Researcher: The target is a YgdI/YgdR family lipoprotein from Pantoea.

Target sequence: MMKKMLILMSLLTSGLLLAGCTNDHILHTRDGHTLVVEGKPQVDEDTGLITYKDIYGHEQQINRDQIKDISSVGN

Starting minibinder sequence: HHHHEEEESEEEKLMNKIMAKILKIHIKIAIPAFIKTFKKILKVAKAAKKSEEPDESKIVYIIRNTIILIAQFINIIASIKFLKELEA

Modelled complex:
């Protein structure tokens, strides 16, 4: 009884953790580079900068004028 | 101790049915999540192939998600095996 419940909880917990809920994005720069970013980039209309999180979790900034297109990795 | 000899037998059968139902829902959710991870790897791999200047971050992203993909596959297989035990 208890062993079966522990197995169930382990499968549910590990499955949930593995699923993840982030929608990552790709930034296409005007000079032909592509950047993988975690989550949704934020545009600051006051400064004209896009703030994004790289795959290492570090916050980065890029000038909006340098970005040609943004596409979703997970859809 | 937790012994109710006859109640435990009937309670165990009911609990197995409940656990199996939950596990079926889990499998139905886990399969699309596995497919999503696979699609993420493919899309980033295509972006890496198109880039004139390969970026180490794309390689790291692919490796990290491949590990997740393998773990997701194992989770699904283990879940199916456990479901068969609950319904046996």

Modeller: The structures are predictions, and every binding outcome is computed from them rather than measured.

Researcher: What does K58S+Y61L+R64L+A71F do to the binder?

Modeller: Predicted binding is far weaker, so the starting design remains the incumbent. In it, binder Lys58 hydrogen-bonds to target Thr34, Tyr61 hydrogen-bonds to target Asp24, Arg64 forms a salt bridge with target Glu38, and Ala71 rests against target Leu18. Leucine side chains cannot supply those polar interactions, which may explain the loss, but the variant cannot be placed reliably on the target, so its contacts are unknown.

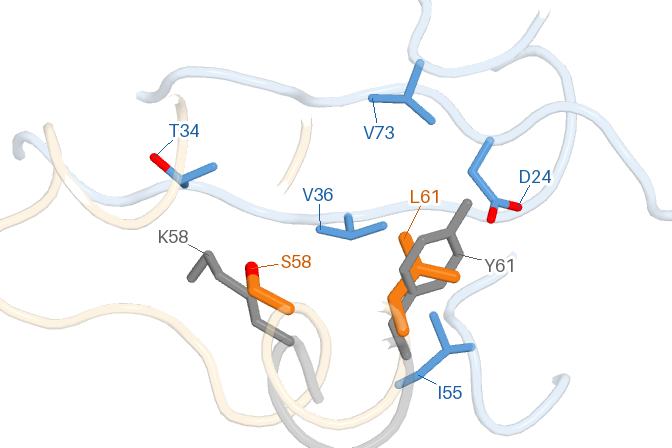
Y61L and K58S are shown near target Asp24, Thr34, Val36 and Ile55, with old side chains gray, new ones orange and target residues blue. Here and below, any dashes link polar atoms that lie close in one sampled model; only those that persist from model to model count as bonds in the text.

Researcher: What about M19F+H26P+Y61R+L86F?

Modeller: It gives a large predicted loss, again without a dependable binding geometry. Originally, binder Met19 and His26 lie along the target's N-terminal helix, while Leu86 only grazes it. Proline could distort the binder's first helix, and arginine removes the Tyr61 ring that covers target Val36 and Ile55. Either might matter, but neither is tested alone.

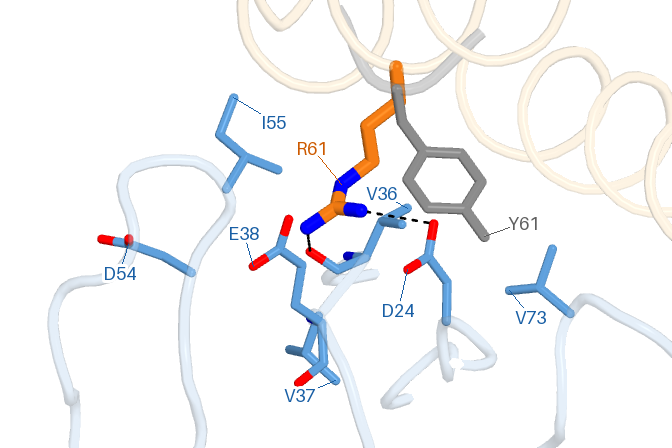
Y61R is shown with target residues including Asp24, Val36, Glu38 and Ile55.

Researcher: How does P54I fare?

Modeller: Predicted binding is stronger, and this variant becomes the incumbent. Position 54 lies in the loop between the binder's helices, where neither proline nor isoleucine makes lasting contact with the target. The contacts don't explain the gain, though removing proline's backbone constraint might let the loop settle differently.

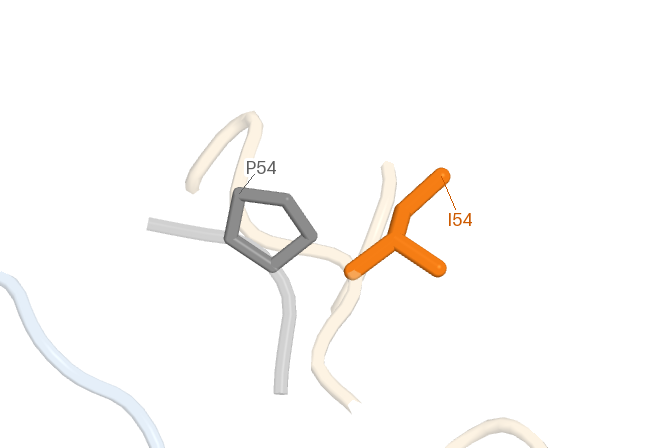
P54I is shown with no target residue close enough to draw.

Researcher: And M15F+E53M+I68L+F82Y?

Modeller: That is predicted to bind much more weakly than the incumbent. Binder Phe15 adds contact with target Met5, Leu68 sits more fully against target Leu18, and position 53 still only skims target His33. Binder Tyr82 keeps phenylalanine's packing and adds a hydrogen bond to the target's Lys4 backbone. However, binder Met19 loses target Lys4 and Met5, so the new contacts may come at the expense of an existing fit.

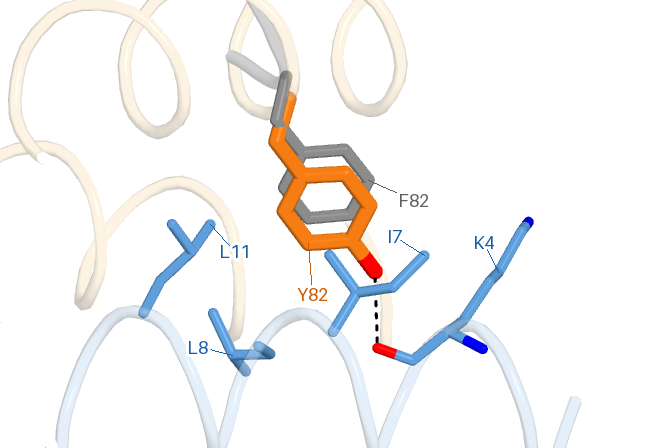
F82Y is shown beside target Lys4, Ile7, Leu8 and Leu11.

Researcher: What happens with L14P?

Modeller: Predicted binding is essentially unchanged, and the incumbent stays. Neither residue at this position in the binder's first helix consistently touches the target. Proline usually disrupts helices, but no clear cost appears here.

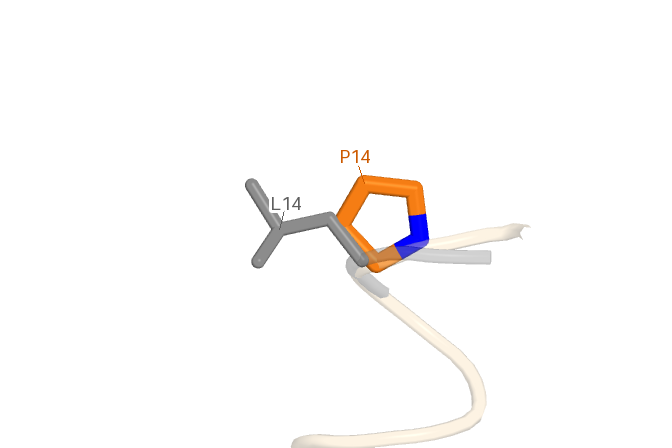
L14P is shown without target residues, as none lies nearby.

Researcher: What comes of A33L+E53G+N75I+F82L?

Modeller: Predicted binding is much weaker. Binder Ile75 packs against target Ser14 and Leu18 but gives up asparagine's hydrogen bonds to target Ser14 and the Leu11 backbone. Binder Leu82 no longer reaches target Leu11, Leu33 keeps contact with target Ala19, and Gly53 loses a marginal touch on target His33. A poorer fit of the binder's second helix against the target helix is a plausible cause.

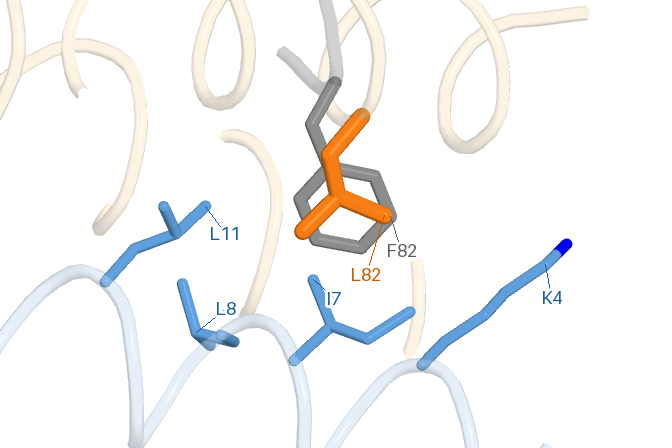
F82L is shown with target Lys4, Ile7, Leu8 and Leu11.

Researcher: How about A30Q+K50E+I68T?

Modeller: This variant is predicted to bind more tightly, and all three mutations carry forward. Where binder Ala30 had no persistent contact, glutamine reaches target Gly15 and hydrogen-bonds to its backbone, which glycine leaves accessible. Binder His26 also gains a hydrogen bond to the target's Leu11 backbone. Binder Thr68 settles against target Leu18, which isoleucine only brushed, while position 50 stays out of contact. The added backbone bonds may help, though no mutation is isolated.

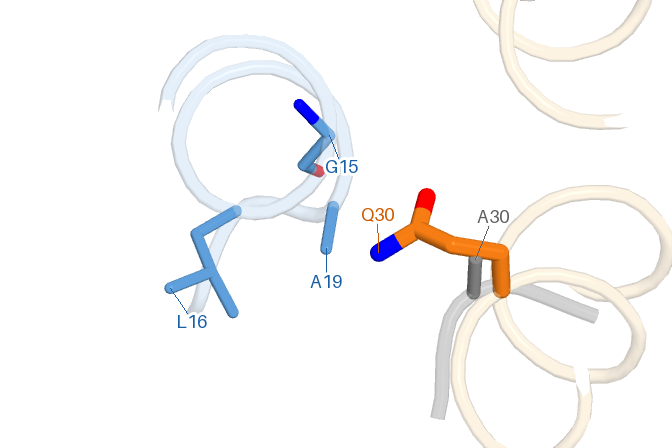
A30Q is shown near target Gly15, Leu16 and Ala19.

Researcher: What does L42K+K49A+E53G+K58S give?

Modeller: A predicted gain, making it the new incumbent. Binder positions 42 and 49 have no regular target contact before or after. Binder Gly53 and Ser58 surrender hydrogen bonds in the target's His33–Thr34 stretch, and binder Lys40 loses its salt bridge to target Asp24. In exchange, the binder's Ala47 backbone bonds to target Thr34, and its Ser51 bonds to the backbone of target Gly32 and Thr34.

Smaller side chains may let the loop seat better against that strand. E53G and K58S each appeared earlier in a losing combination, so a group's outcome cannot be assigned to every member.

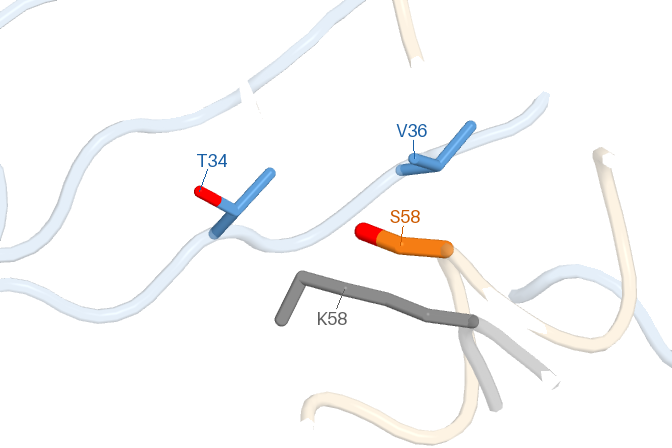
K58S is shown next to target Thr34 and Val36.

Researcher: And E12R?

Modeller: The prediction hardly moves, so the mutation is not kept. Glutamate and arginine both lie against target Met1, suggesting that charge matters little at this spot on the binder's first helix.

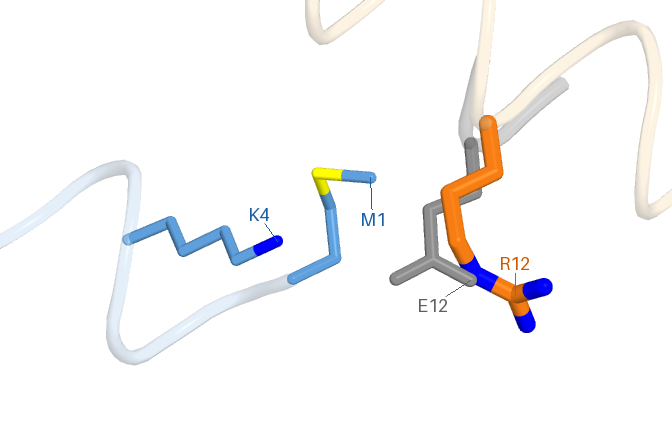
E12R is shown with target Met1 and Lys4.

Researcher: How does H26L+K43Y+D55R compare?

Modeller: It is predicted to bind more weakly. Binder Leu26 spreads over the target helix but loses histidine's bond to the target's Leu11 backbone. Binder Tyr43 packs broadly near the target's C-terminus, exchanging a backbone bond at target Ser72 for a bond to Ser71. Binder Arg55 loses aspartate's hydrogen bonds to target His33 and Thr34, and bonds from binder Gln30, Ala47 and Ser51 also disappear. Extra packing apparently fails to compensate.

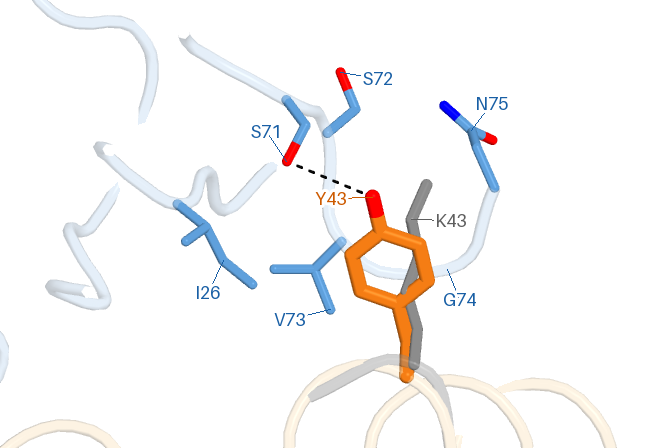
K43Y is shown among target Ile26 and Ser71 through Asn75.

Researcher: What about E12D+A47T+E56I?

Modeller: Predicted binding is weaker. Binder Asp12 still touches target Met1. Binder Thr47 packs against target Ile26 and Thr34 in place of alanine's backbone hydrogen bond, and Ile56 cannot keep glutamate's bond to target Tyr56. Binder Ser51 and Asp55 lose hydrogen bonds too, which suggests a disturbed loop.

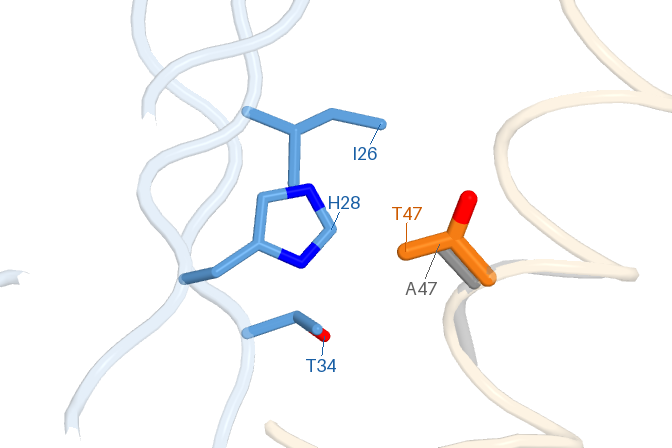
A47T is shown beside target Ile26, His28 and Thr34.

Researcher: What is the outcome for A48S+D55Q+E56A+Q72W?

Modeller: A large predicted loss. Binder Gln55 retains the bond to target His33 but not to the Thr34 backbone, Ala56 loses target Tyr56, and binder Ser51 releases the target backbone. Binder Ser48 only grazes target Thr34, while Trp72 extends its position's packing from target Leu18 to Ala19. The missing polar contacts around the loop are a likely contributor.

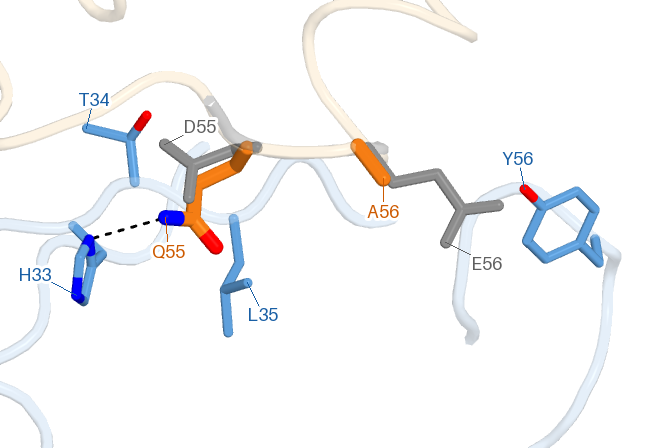
D55Q and E56A are shown with target His33, Thr34, Leu35 and Tyr56.

Researcher: And K43E+S57W+A78Y?

Modeller: Predicted binding is far weaker. Binder Ser57, near the start of the second helix, hydrogen-bonds to the target's Val36 backbone, whereas tryptophan lies against target Ile55 and Tyr56 without that bond. Binder Glu43 shifts its backbone partner from target Ser72 to Gly74, and position 78 still scarcely meets target Leu11. Binder Ala47 and Ser51 lose their bonds to target Thr34, perhaps because the bulky ring displaces the loop.

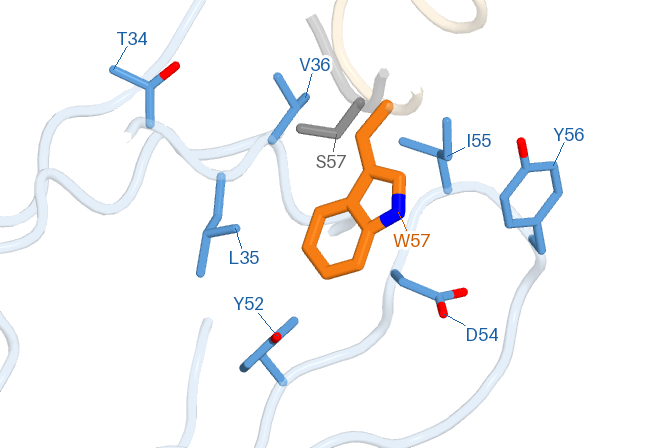
S57W is shown near target residues including Val36, Ile55 and Tyr56.

Researcher: How does M15F+K40A+E56D do?

Modeller: The variant is predicted to bind more weakly. Binder Phe15 touches target Met1 just as methionine does, but Ala40 nearly loses target Val73. Binder Asp56 keeps glutamate's charge yet loses target Tyr56, so reach may matter there. Neighbouring binder Asp55 also loses its hydrogen bonds to target His33 and Thr34.

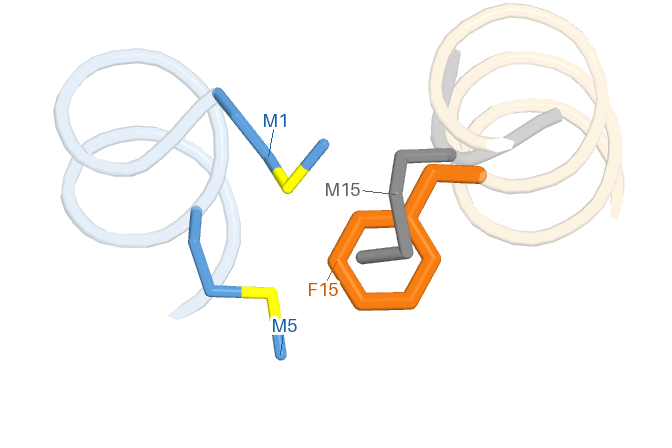
M15F is shown with target Met1 and Met5.

Researcher: What happens with L23F+D55E+S57R+S79V?

Modeller: The predicted loss is large. Binder Phe23 and Val79 add packing on the target helix, and Arg57 forms a salt bridge with target Asp54. But serine's bond to the target's Val36 backbone goes, and binder Glu55 only brushes target His33 and Thr34. Binder His26, Ala47 and Glu56 also lose hydrogen bonds. The longer side chains may fit poorly beside the target strand, despite the new charge pair.

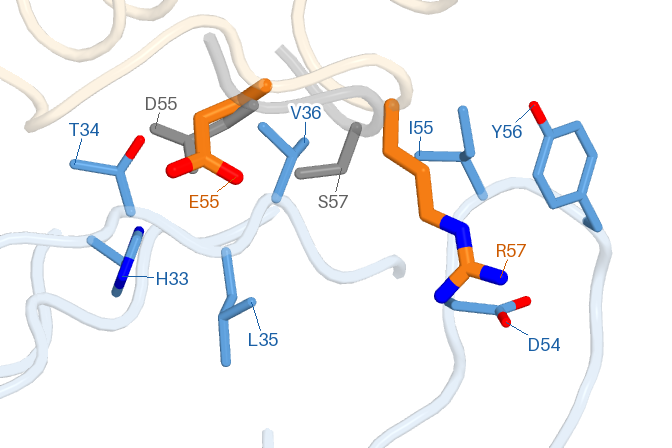
S57R and D55E are shown with target residues including His33, Thr34, Val36 and Asp54.

Researcher: What about S58F?

Modeller: Predicted binding is much weaker. Binder Ser58 hardly touches the target, whereas phenylalanine packs against target Thr34, Leu35 and Val36. Although binder Ser51 gains a bond to target Thr34, the binder's Ala47 backbone loses its own, and Asp55 loses target His33. This mutation stands alone, so the loss belongs to it, probably because the ring crowds the neighbouring loop.

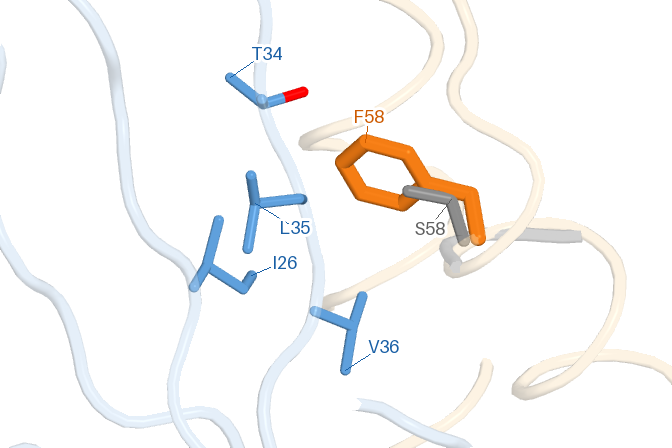
S58F is shown beside target Ile26, Thr34, Leu35 and Val36.

Researcher: Which design is best overall?

Modeller: The incumbent carrying A30Q+L42K+K49A+K50E+E53G+P54I+K58S+I68T, which is predicted to bind far more tightly than the starting design.

Final sequence: HHHHEEEESEEEKLMNKIMAKILKIHIKIQIPAFIKTFKKIKKVAKAAAESEGIDESSIVYIIRNTITLIAQFINIIASIKFLKELEA

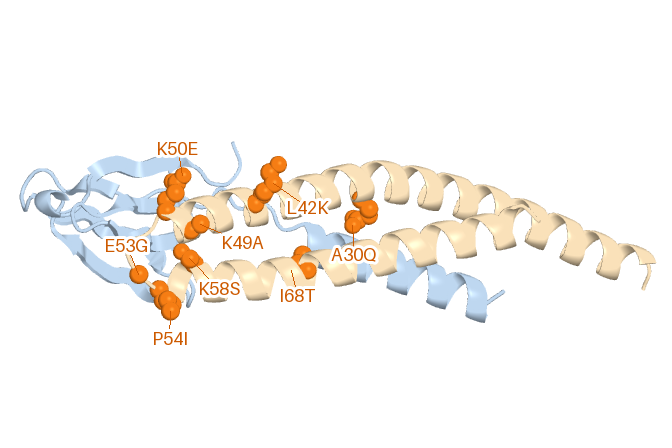
The final complex is shown with the target pale blue, the binder pale orange and side chains that differ from the start as orange spheres.

Researcher: What does this target want from a binder?

Modeller: Along the target's N-terminal helix, the predictions favor nonpolar packing from binder Met15, Met19, Ile22, Leu23 and Phe82, with Thr68, Ala71 and Gln72 around target Leu18. Polar binder residues His26, Gln30 and Asn75 add hydrogen bonds to that helix's backbone.

Beside target Gly32 through Val36, they favor small binder residues at 47, 51, 57 and 58, with hydrogen bonds from the Ala47 backbone, Ser51, Asp55 and Ser57. Nearby, binder Glu56 reaches target Tyr56, Tyr61 combines aromatic packing with a bond to target Asp24, and Arg64 bonds to the target's Ile55 backbone. Binder Lys40, Lys43 and Val44 cover target Val73.

Most of these preferences are inferred from contacts and combined mutations, and the clearest single warning is against a bulky ring at binder position 58. More broadly, the predictions disfavor trading hydrogen bonds around the binder's loop for extra packing.